Client: An arginine sits between an asparagine and a glycine in one loop of my target, a HIRAN domain-containing protein from Sphingobacteriaceae. What would suit a surface like that?

The target is: MGGGGGKKYSRVHKPYTSPLREEPQVKTGSLFNEDDDCAKINFIDILQNVNSQEISSIHIGEILRVILSNSNRGTTVTVVNNEGNICGYLISPEAIKLIECLQKKVQYCAKVLRILDRTITVQIFKRN

My starting minibinder, 86 residues long, is: DKYKKAKNGIIFIRPYTMKKGKKYYIINVQNDDLSDEYNMYAISPDKDVTVSDDGKYRVYTVKEKYATWTIYVDKDGNFKVKMKKN

Consultant: The starting design has no reliable predicted placement on the target, so we have to learn from the mutations, each made on the best design so far. All the structures and binding outcomes here are computational estimates, and none has been measured.

Client: If the binder takes Y41H in the first trial, does binding suffer?

Consultant: Yes, predicted binding suffers. Histidine puts a smaller, more polar ring on strand 3, but neither version has a dependable pose, so contacts cannot explain the drop. The starting design stays.

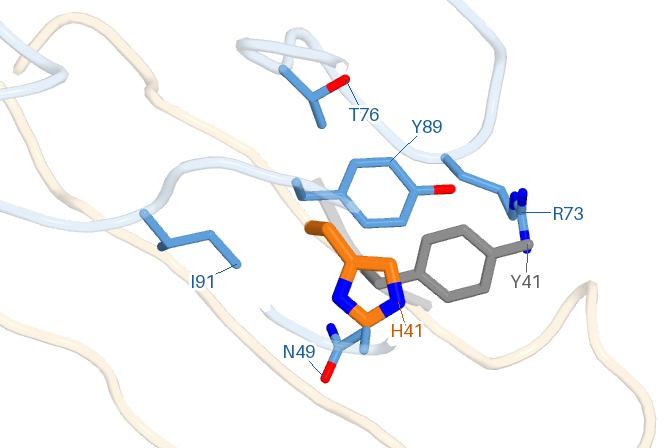
Y41H near target Asn49, Tyr89 and Ile91, with the old side chain gray, the new one orange and target residues blue. Each close-up shows one of several predicted models, with close polar atoms joined by dashes; the text follows the consensus of the predictions, so the two can differ.

Client: Would Y72K make it bind any differently?

Consultant: Yes, more strongly in the prediction. The binder now adopts a definite pose, although its new Lys72, on strand 6, makes no consistent contact with the target. The benefit is presumably indirect. Y72K is carried forward.

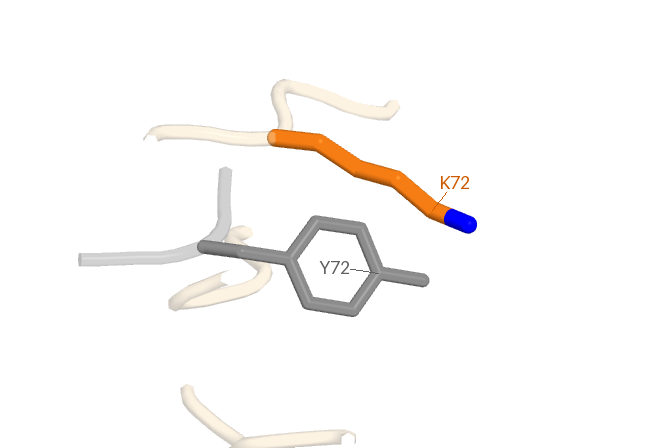
Y72K, with no target residue close enough to draw.

Client: Does the S44M variant bind more tightly than the best design so far?

Consultant: No, modelled binding is far weaker. The binder's Ser44, on strand 3, has no lasting target contact, yet methionine leaves the placement uncertain. There may be too little room for a long side chain.

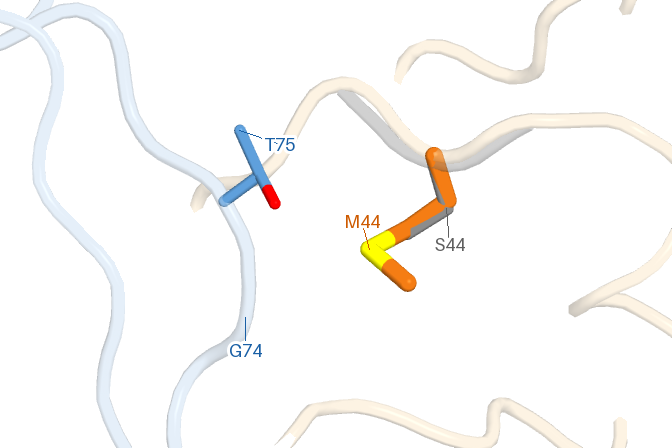
S44M overlaid on the earlier pose, beside target Gly74 and Thr75.

Client: What is the verdict on I26Y?

Consultant: Strongly detrimental, as predicted binding goes. From strand 2, the binder's Ile26 rests against target Ile91, Ser92, Pro93 and Ile96. With tyrosine, no clear pose emerges. This largely nonpolar patch probably suits a compact hydrocarbon better than a bulky ring with a hydroxyl.

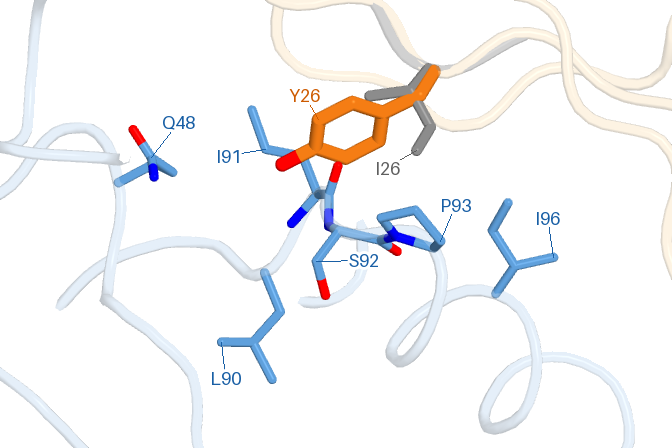
I26Y overlaid on the earlier pose, with target Ile91, Ser92, Pro93 and Ile96.

Client: How does A42L rank against the best design so far?

Consultant: Far below it in predicted binding. The binder's Ala42, on strand 3, lies against target Gly74, and leucine leaves no trustworthy pose. Glycine allows a very close approach, which a larger side chain may obstruct.

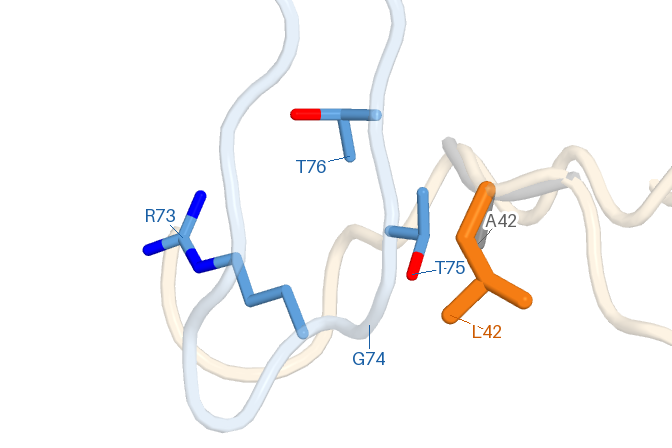
A42L overlaid on the earlier pose, along target Arg73 to Thr76.

Client: What happens when the binder carries M83Q?

Consultant: Binding is expected to deteriorate sharply. Met83, on binder strand 7, only grazes target Asn72, yet glutamine leaves the complex ill defined. So light a contact hardly explains that; perhaps the nonpolar methionine supports the binder's own fold.

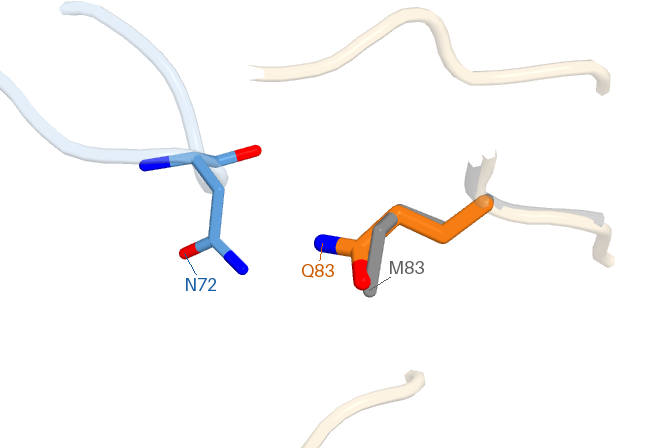
M83Q overlaid on the earlier pose, near target Asn72.

Client: Would binding suffer with E64A?

Consultant: No, predicted binding actually improves greatly. On binder strand 5, Glu64 touches target Gly74, whereas Ala64 meets target Asn72 in a shifted pose. The binder's Lys65 gains contact with target Asn70 and Ser71, including a backbone-to-backbone hydrogen bond to the serine, while binder Tyr66 lets go of that Asn70. A methyl group may be just the size to let the two backbones meet. E64A joins Y72K in the best design so far.

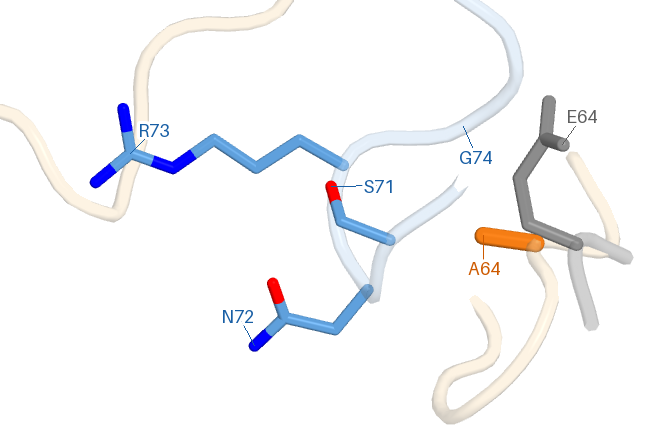
E64A with the old binder overlaid on the new pose, along target Ser71 to Gly74.

Client: Would Y16S change how it binds?

Consultant: Yes, it is predicted to bind far more weakly. The binder's Tyr16, on strand 1, leans on target Pro24, Pro93 and Ile96, and the serine variant finds no settled position. Aromatic rings sit well against prolines, and serine is probably too small and polar to substitute.

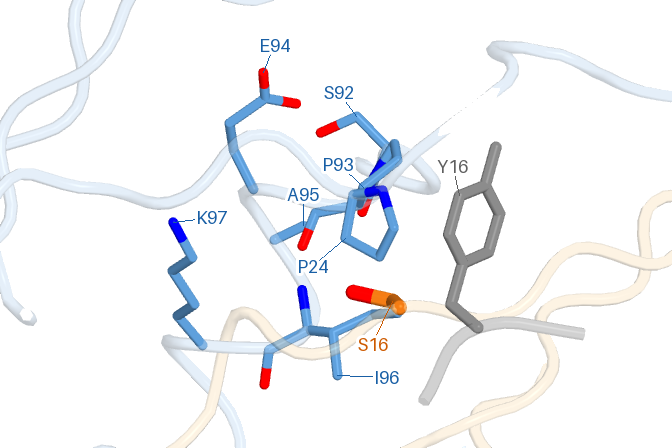
Y16S overlaid on the earlier pose, with target Pro24, Pro93 and Ile96.

Client: Does the I11M variant bind more tightly?

Consultant: No, computed binding is essentially unchanged. The pose moves, but neither isoleucine nor methionine at this strand 1 position keeps in touch with the target. One hydrophobic residue seems able to replace the other. The binder keeps Ile11.

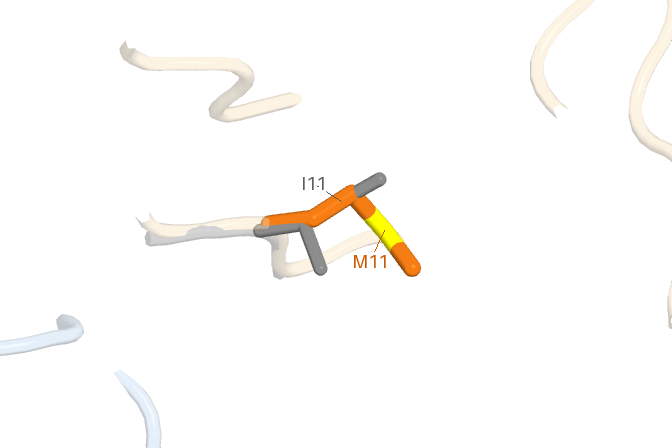
I11M with the old binder overlaid on the new pose and no target residue close enough to draw.

Client: And the verdict on I11N?

Consultant: Very detrimental in the prediction. There is no regular target contact to lose, yet the binder can no longer be placed reliably. Since methionine is tolerated, I infer that the position needs a hydrophobic side chain, possibly to stabilize the fold.

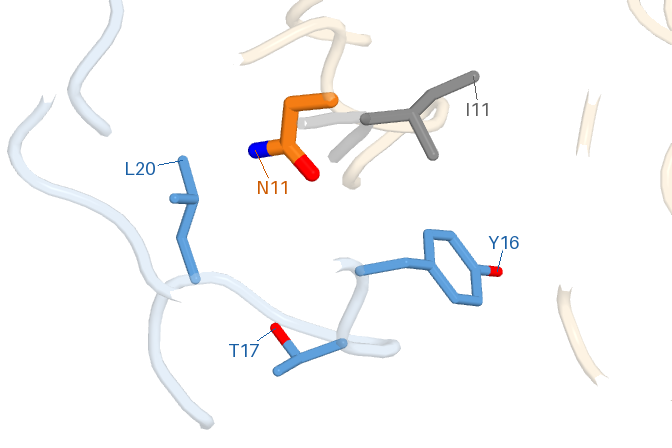
I11N overlaid on the earlier pose, near target Tyr16, Thr17 and Leu20.

Client: Where does D36P rank?

Consultant: Below the best design so far in modelled binding. Asp36, in a binder loop, forms a salt bridge and a backbone hydrogen bond with target Arg73. Proline retains the hydrogen bond in an altered pose but has no charge to pair with arginine, which likely accounts for the loss.

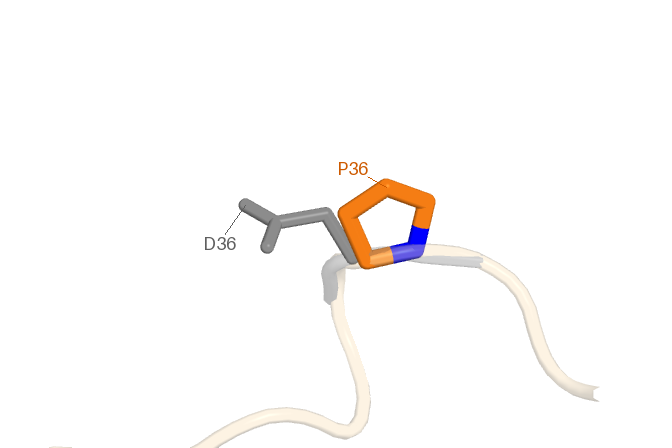
D36P with the old binder overlaid on the new pose and no target residue within drawing range.

Client: What happens to binding with Y41F?

Consultant: It is expected to stay level. The binder's Tyr41 nestles against target Gln48, Asn49, Tyr89 and Ile91 and hydrogen bonds to that asparagine. Phenylalanine shifts the pose and keeps those neighbours without the bond, so the hydroxyl appears dispensable. The mutation is not adopted.

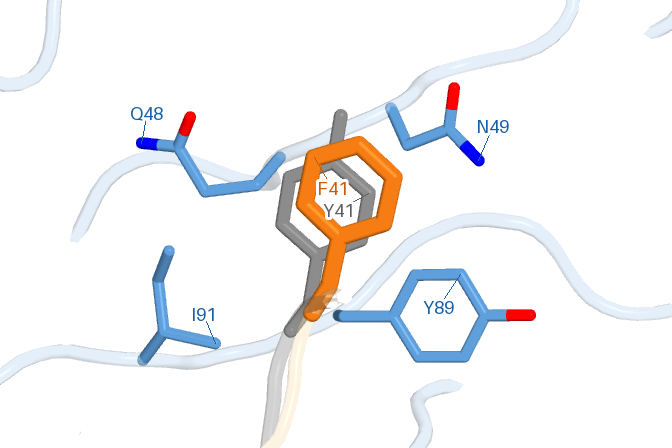
Y41F among target Gln48, Asn49, Tyr89 and Ile91.

Client: If the mutation is W69F, does binding suffer?

Consultant: Yes, predicted binding suffers badly. Trp69, on binder strand 6, lies against target Arg73 and hydrogen bonds to the backbone of target Asn72. Phenylalanine still meets the arginine but lacks the ring NH for that bond. As the pose changes, binder Ala64 picks up target Arg73 and binder Tyr66 loses target Ser71. Tryptophan's bond probably helps align the binder with this loop.

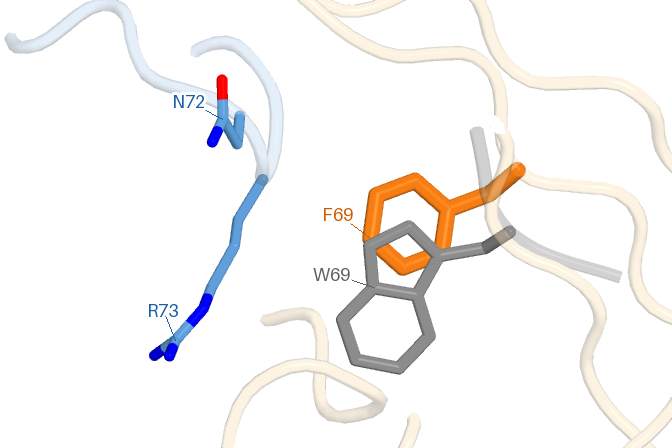
W69F beside target Asn72 and Arg73.

Client: Would the binder behave any differently with A42R?

Consultant: Yes, it binds far more weakly in the model. Binder Ala42 now just brushes target Arg73, Gly74, Thr75, Thr76 and Ile91, and arginine yields no convincing pose. As with leucine, crowding is the likely cause: light contacts need not mean spare room.

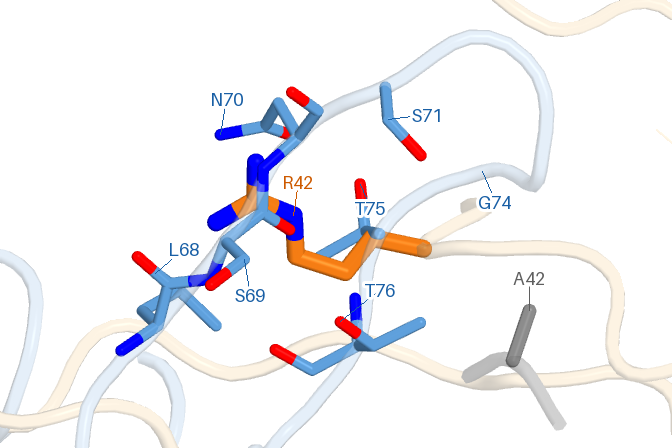
A42R overlaid on the earlier pose, near target Asn70, Ser71 and Gly74 to Thr76.

Client: Does A64L give tighter binding than the best design so far?

Consultant: No, predicted binding is much weaker. Binder Ala64 touches target Asn72, while leucine meets target Arg73 and Gly74 in a displaced pose. Binder Ala42 closes on that glycine, but binder Ile43 loses target Ile91, and binder Lys65 loses both target Asn70 and its backbone bond to target Ser71. Like glutamate, leucine seems too large to let the backbones pair.

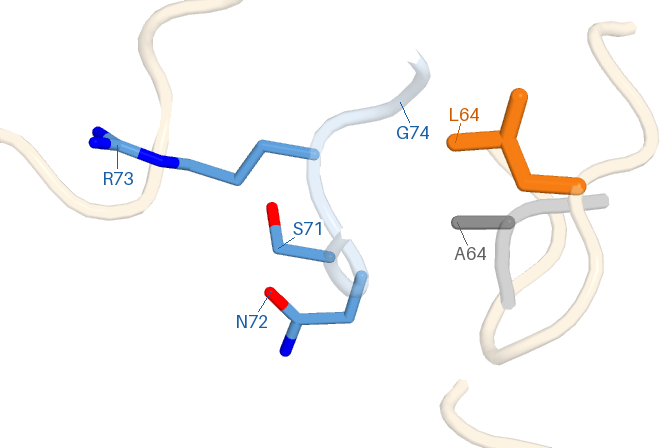
A64L along target Ser71 to Gly74.

Client: What is the verdict on Y41H, now alongside Y72K and E64A?

Consultant: Beneficial, by the prediction. Histidine keeps tyrosine's contacts with target Asn49 and Tyr89 but gives up target Gln48, Ile91 and the hydrogen bond to Asn49. The pose adjusts, and binder Asp36 bonds to that asparagine instead, perhaps because the smaller ring lets it approach. Y41H is carried forward. The same mutation ranks worse on the starting design, so its value depends on the surrounding sequence.

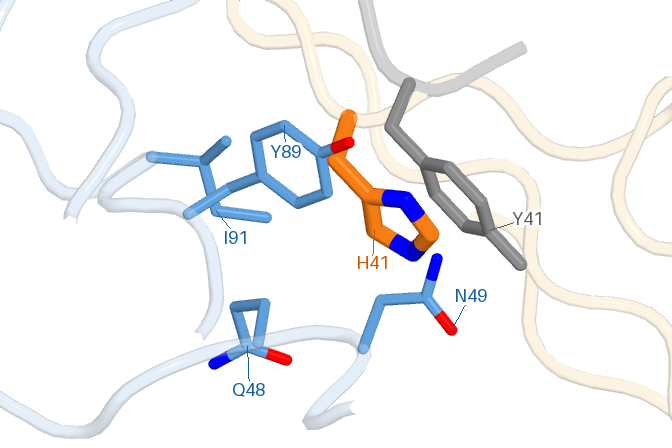
Y41H among target Gln48, Asn49, Tyr89 and Ile91.

Client: How should I rank A64G against the best design so far?

Consultant: Far below it in computed binding. Binder Ala64 rests on target Asn72, and without its methyl the pose becomes doubtful. Glycine may both remove useful packing and loosen the strand, so the benefit of shrinking seems to stop at alanine.

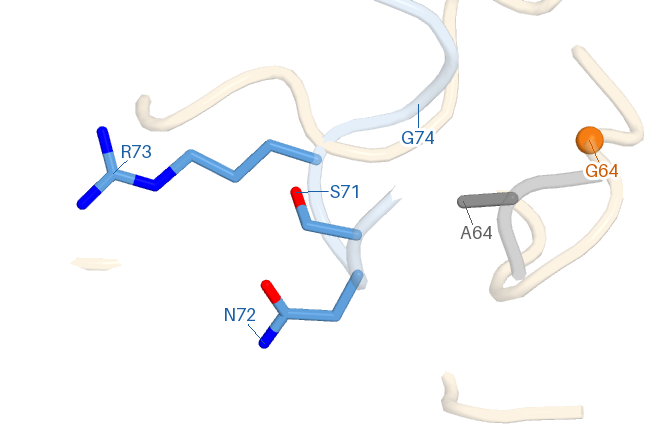
A64G overlaid on the earlier pose, along target Ser71 to Gly74.

Client: What happens to binding with A42V?

Consultant: It is predicted to deteriorate severely. Valine presses on target Arg73 through Thr76, which alanine only skims, and the pose moves. Binder Ala64 gains target Arg73, but binder Met40 loses it, and binder Lys65 parts from target Asn70 and Ser71. Even modest added bulk appears to lever other contacts apart.

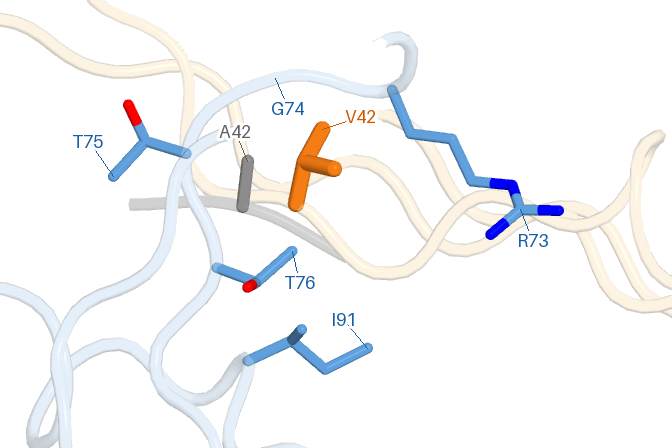
A42V beside target Arg73 to Thr76 and Ile91.

Client: Which design is best overall?

Consultant: The one carrying Y41H, E64A and Y72K. It ranks far above the start in predicted binding, and its interface is modelled with confidence.

Its sequence is: DKYKKAKNGIIFIRPYTMKKGKKYYIINVQNDDLSDEYNMHAISPDKDVTVSDDGKYRVYTVKAKYATWTIKVDKDGNFKVKMKKN

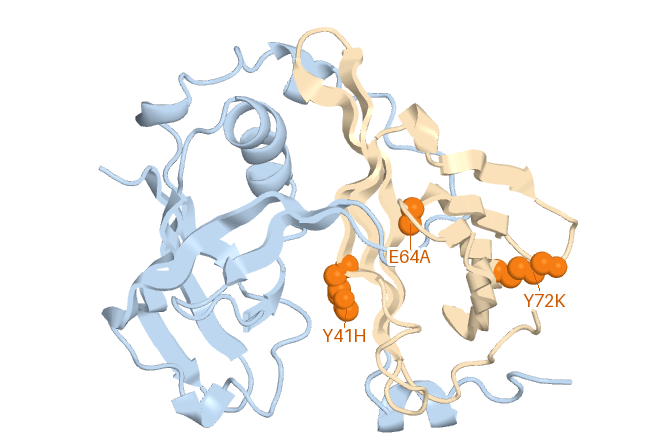
The whole final complex, with the target pale blue, the binder pale orange and side chains that differ from the start as orange spheres.

Client: So what does this target want from a binder?

Consultant: The predictions favor nonpolar and aromatic side chains over the target patch formed by Ile91, Pro93, Ala95, Ile96 and Ile99. The binder supplies Tyr16, Met18, Tyr24, Ile26 and Ile43, while its Lys22 forms a salt bridge with target Glu100.

Along the target stretch from Asn70 to Thr75, they favor a close fit with backbone hydrogen bonds: binder Lys65 to target Ser71, binder Ile43 to target Thr75, and the ring NH of binder Trp69 to target Asn72. Target Arg73 is best met by an acidic residue at binder position 36, with packing from binder Met40 and Trp69. Histidine is preferred at binder position 41, against target Asn49 and Tyr89, once the binder has Ala64 and Lys72.

The predictions also favor alanine at binder positions 42 and 64, and argue against larger residues at either or glycine at 64. They discourage extra bulk at binder positions 26 and 44, trading its Tyr16 for serine or Trp69 for phenylalanine, and polar replacements for its Ile11 and Met83, which seem to matter despite little or no contact with the target.